Interviewer: The target is a polymerase nucleotidyl transferase domain-containing protein from Hyphomicrobiales, possibly just one domain of it.

Target sequence: MAEGRKYDYPPLLAPGAHYLSLPEVKSLVVDRFSAGYQSARLKLYQQLEEFIQLLLTNNILGDLAIDGSFLTEKPNPNDVDVLLTYDFDISTSLSQIQNDLIDQINTSYLFENVDSLAIVRYPRDHPLFGSAIDVATMSNHYGIENSEAWTKGYVVFRLWETKIGCRIRS

Starting minibinder, 70 residues: SEKERALREFRRAIHEDAGKQGQNILNRLRRRAKRRGTANSEEHQAKIREVEAAMTHLELEKEEREILAQ

Where do they meet?

Designer: Mostly along the binder's first helix. Ile14 and Ala18 lie by a target loop carrying Pro127 and Leu128, Gln21 and Ile25 rest on a hydrophobic patch around target Ile119 and Ile133, and several arginines face target aspartates. All the structures and outcomes here are model predictions, plausible but untested by experiment.

Interviewer: What does the replacement I25K do?

Designer: It is predicted to weaken binding. Ile25 nestles against target Ile119, Ile133 and Met138. Lysine instead reaches the Ile133 backbone and Tyr142, and the binder shifts. A charge probably suits this greasy patch poorly.

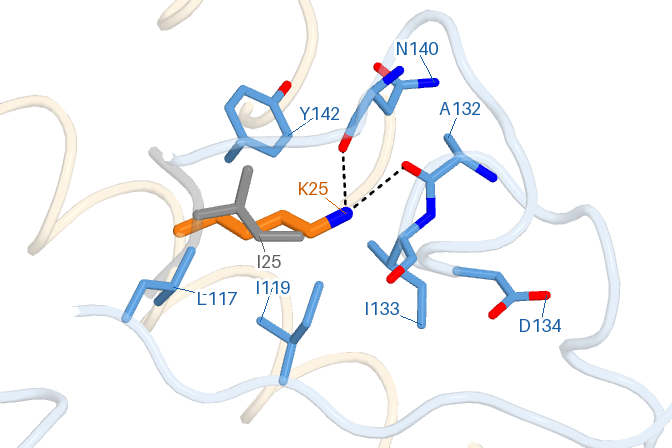
I25K near target Ile119, Ile133 and Tyr142, with the old side chain gray, the new one orange and target residues blue. These views use one predicted model apiece and draw its polar contacts as dashes; a bond that most other predictions lack is treated as absent in the text.

Interviewer: And Q21T with N24R?

Designer: That mutant scores below the baseline, our best design so far. Gln21 hydrogen-bonds to the backbone of target Val120 and Ile133. The shorter threonine loses both bonds and finds Tyr122, while Arg24 bonds to target Tyr86. The pose moves, and either replacement could be responsible.

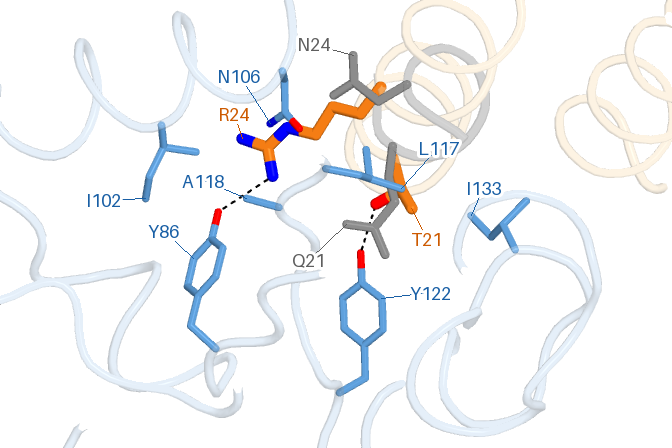
Q21T and N24R with target Tyr86, Asn106, Tyr122 and Ile133.

Interviewer: What about K20H?

Designer: It is predicted to be neutral. Lys20 forms a salt bridge with target Asp103, which histidine only grazes, so that bridge seems dispensable.

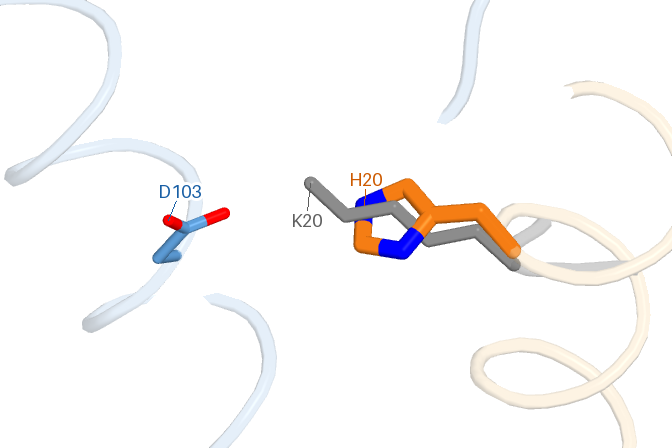
K20H beside target Asp103.

Interviewer: Suppose R31K and L58G come together.

Designer: The mutant scores about level with the baseline. Lys31 touches target Tyr109, giving up arginine's bonds to Asp115 and the Ser116 backbone. Gly58, in a binder loop, lets go of target Leu128, but the binder's His57 moves in, perhaps compensating.

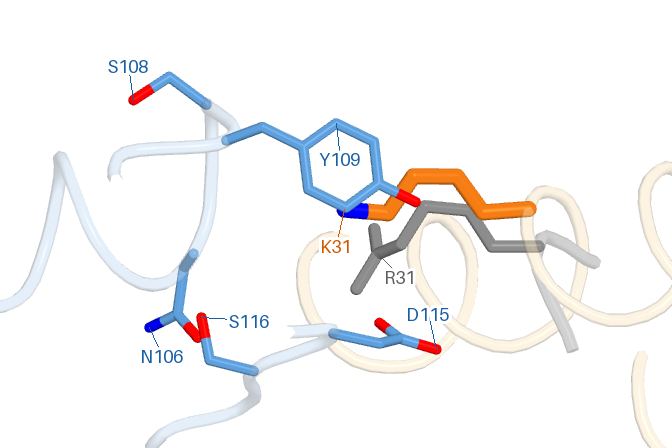
R31K with target Tyr109, Asp115 and Ser116.

Interviewer: How does A18E with N24D fare?

Designer: It is predicted to be strongly deleterious. Glu18 keeps alanine's contact with target Leu128 and adds Ile133, Asp24 bonds to target Asn106, and the binder shifts. A carboxylate between hydrophobic side chains may be costly, though the pair leaves that uncertain.

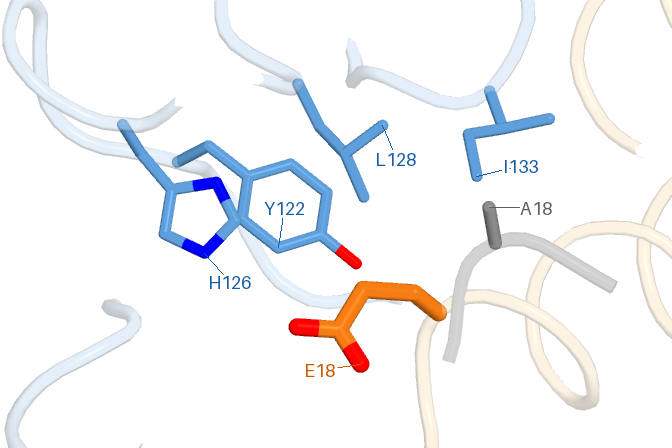
A18E near target Leu128 and Ile133.

Interviewer: And N24D alone?

Designer: It scores below the baseline, by less than the pair, suggesting Glu18 adds harm. Aspartate keeps asparagine's contact with target Asn106 and adds a hydrogen bond, but the binder's Gln21 loses side-chain contact with target Ile133. Negative charge may be unwelcome near target Asp103.

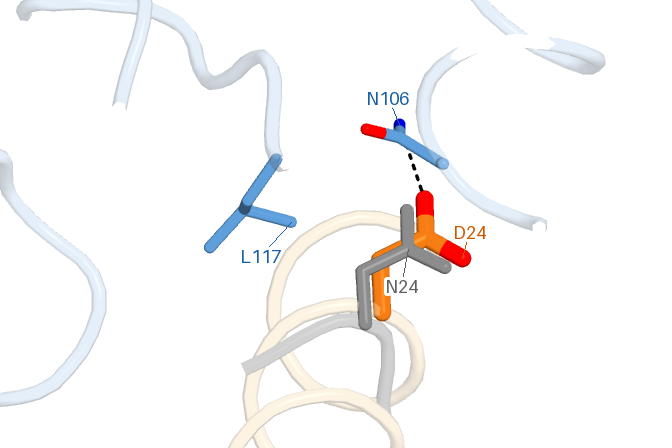
N24D with target Asn106 and Leu117.

Interviewer: What happens with Q21L and R28Y?

Designer: Predicted binding weakens sharply. Leucine cannot make glutamine's backbone bonds and only brushes target Tyr122 and Ile133. Tyr28 lies along target Asp115, Ser116 and Leu117, without arginine's salt bridge to Asp115 or bond to the Val82 backbone. The pose changes too.

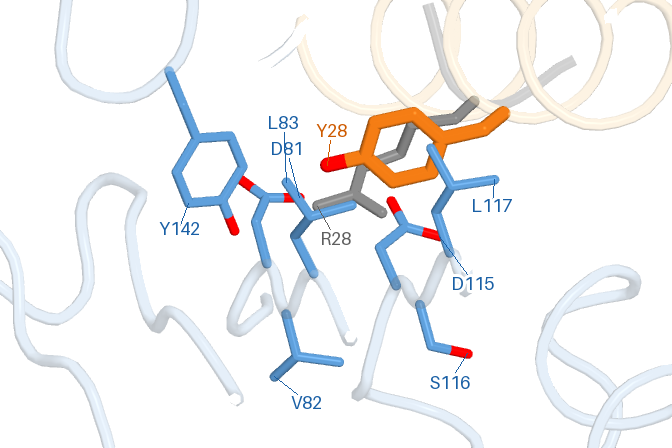
R28Y with target Val82, Asp115, Ser116 and Leu117.

Interviewer: How about N24Y?

Designer: Its predicted effect is neutral. Tyrosine still touches target Asn106, adds Thr107 and hydrogen-bonds to Asp103. There seems to be room for a ring, but no reward.

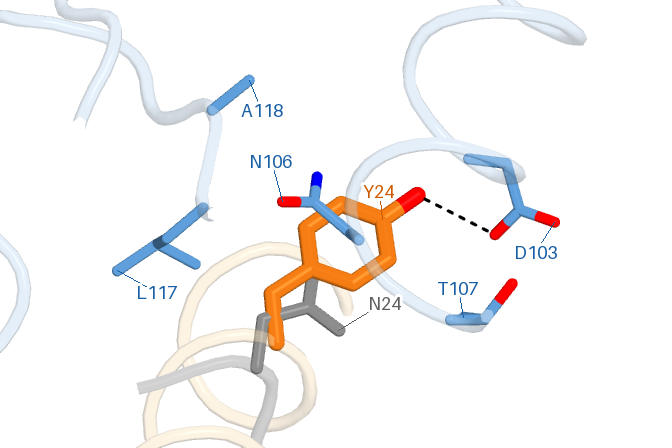
N24Y with target Asp103, Asn106 and Thr107.

Interviewer: And K20G?

Designer: This one is predicted to be deleterious. The bridge to target Asp103 goes, the binder shifts, and its Ile14 leaves target Pro127. Since histidine loses the bridge harmlessly, I suspect glycine's tendency to destabilize helices.

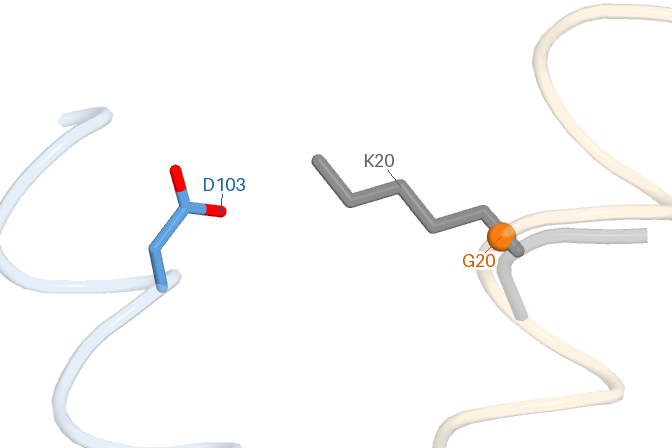
K20G beside target Asp103.

Interviewer: What does Q21L do by itself?

Designer: It scores far below the baseline, and the model finds no reliable placement for the binder. There are no new contacts to read, but glutamine's amide probably anchors the helix to the target backbone, which leucine cannot do.

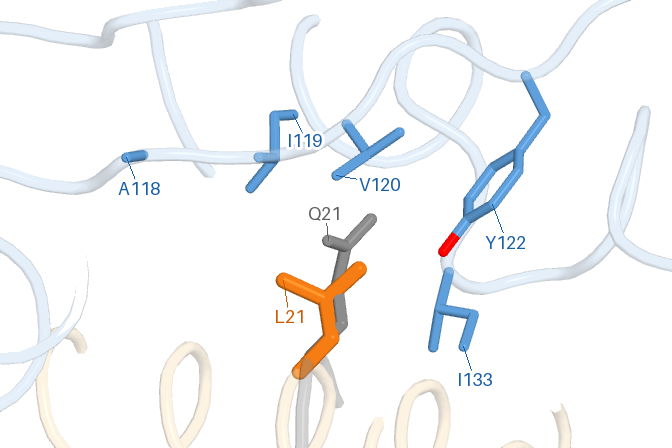
Q21L near target Ile119, Val120, Tyr122 and Ile133.

Interviewer: What about D17K with R28S?

Designer: The pair is predicted to strengthen binding and becomes the baseline. Asp17 hardly reaches target Tyr122, whereas lysine bonds to the Ser91 backbone. Ser28 keeps target Leu117 and bonds to Tyr142, surrendering Asp115 and Val82. As the pose shifts, the binder's Arg32 takes over the Val82 backbone bond, perhaps using the vacated space. Neither replacement can be credited alone.

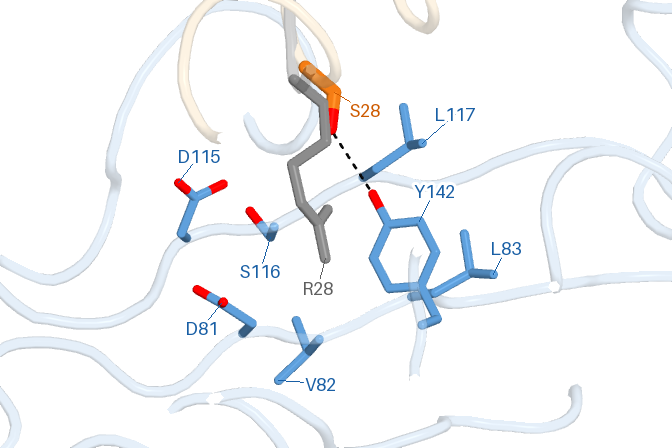
R28S with target Val82, Asp115, Leu117 and Tyr142.

Interviewer: From there, K17Q and L58I?

Designer: That mutant scores above the baseline, so both carry forward. Gln17 trades target Ser91 for a hydrogen bond to His126. Ile58 settles on target Leu128, which leucine was only skimming, and the binder's Ile14 and Ala18 regain contacts on that loop lost in the previous shift. A snugger fit there may outweigh binder Lys47 losing its bonds to target Thr137.

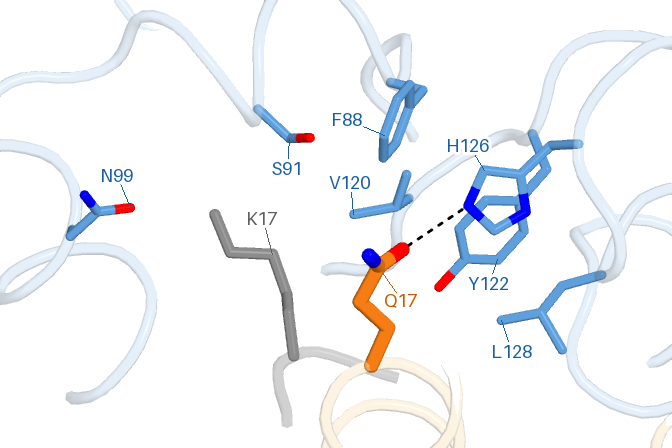
K17Q with target Ser91, His126 and Leu128.

Interviewer: And Q17M with R35Y?

Designer: The prediction is essentially unchanged. Methionine exchanges the bond to target His126 for contact with Phe88. Tyr35 replaces salt bridges to target Asp79, Asp81 and Asp115 with hydrogen bonds to the last two. Gains and losses may cancel.

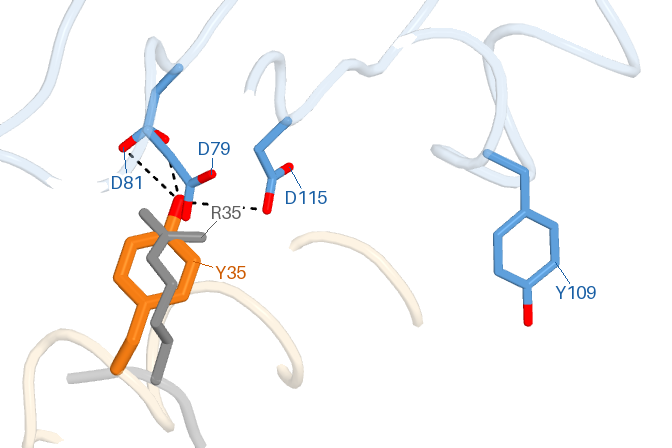
R35Y with target Asp79, Asp81 and Asp115.

Interviewer: Does K20Y matter?

Designer: It is predicted to be neutral. A hydrogen bond to target Asp103 replaces the salt bridge, again suggesting that the charge is optional.

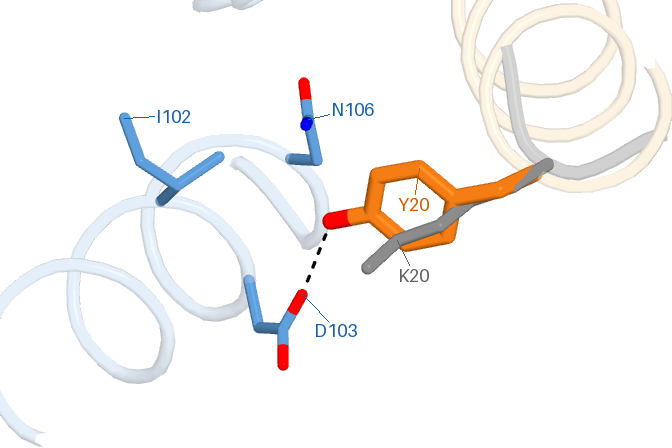
K20Y with target Asp103 and Asn106.

Interviewer: What of I14W with Q17N?

Designer: Together they are predicted to weaken binding. Tryptophan keeps target Pro127 and Leu128 and adds His126, while the shorter Asn17 loses its bond to His126. The binder's Leu60 and Glu63 leave target Pro127, and its Ala54 leaves target Ala132. The bulky ring may push them away, though it is not isolated here.

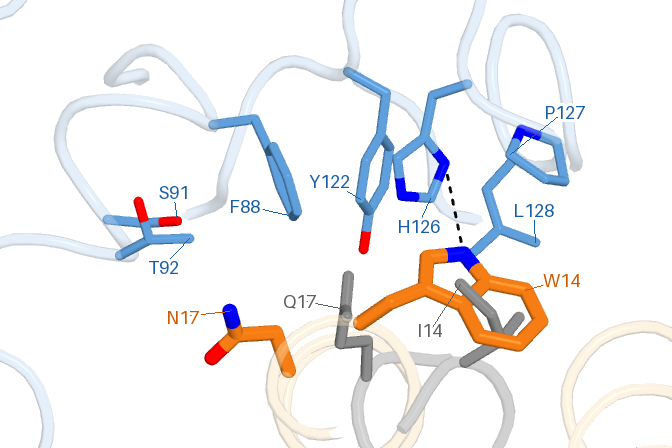
I14W and Q17N with target Phe88, His126, Pro127 and Leu128.

Interviewer: And R35Y on its own?

Designer: It scores about the same as the baseline. This time tyrosine makes only glancing contact with the three target aspartates, and the binder's Arg32 loses its bond to target Val82. The contacts don't explain why that costs so little.

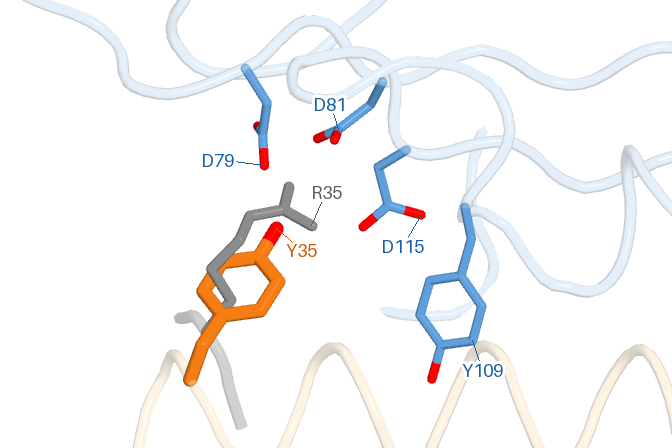
R35Y near target Asp79, Asp81 and Asp115.

Interviewer: What does E63Y do?

Designer: It is predicted to be beneficial and is kept. In the binder's third helix, Glu63 touches target Pro127, while tyrosine covers both Pro127 and His126. An aromatic face probably suits those rings better than a carboxylate does. The binder's Arg32 also gains contact with target Tyr142.

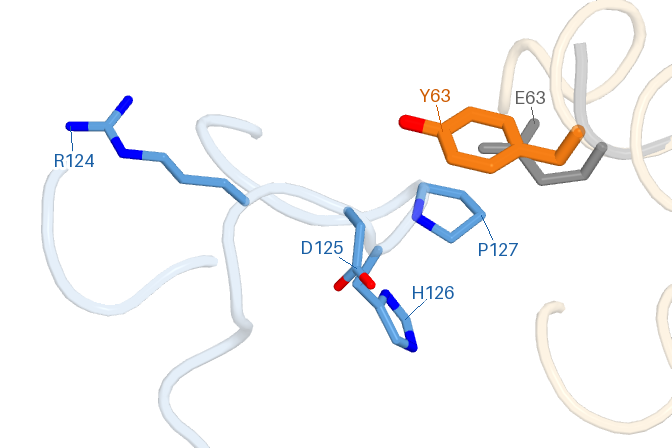
E63Y with target His126 and Pro127.

Interviewer: Which design is best overall?

Designer: That mutant, which differs from the start by D17Q, R28S, L58I and E63Y. It scores far above the starting design, with a confidently predicted interface.

Final sequence: SEKERALREFRRAIHEQAGKQGQNILNSLRRRAKRRGTANSEEHQAKIREVEAAMTHIELEKYEREILAQ

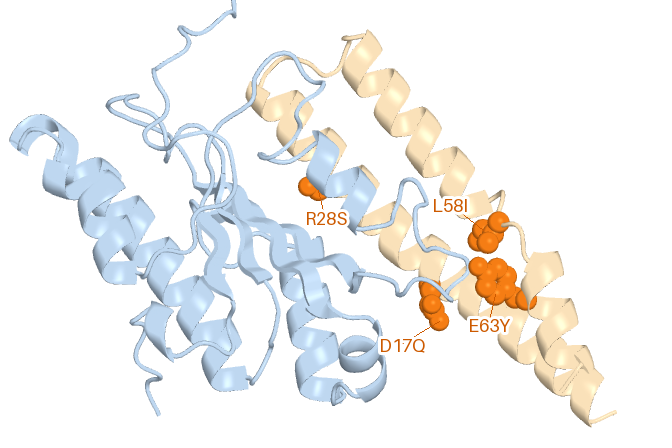
The final complex, with the target pale blue, the binder pale orange and side chains that differ from the start as orange spheres.

Interviewer: So what does this target want from a binder?

Designer: The predictions favor a central anchor: glutamine at binder position 21, bonding to the backbone of target Val120 and Ile133, beside hydrophobic Ile25. They also favor covering the target loop from His126 to Leu128 with the binder's Ile14, Ala18 and Ile58 and an aromatic ring at 63. Gln17 and a small Ser28 belong to the favored design, though each arrives with another replacement.

Binder arginines 31, 32, 35 and 36 meet the target's aspartate cluster, but 35 tolerates tyrosine, as do 20 and 24. The predictions argue against leucine at 21, lysine at 25, aspartate at 24 and glycine at 20. Less certainly, they disfavor glutamate at 18, and tryptophan at 14 combined with asparagine at 17.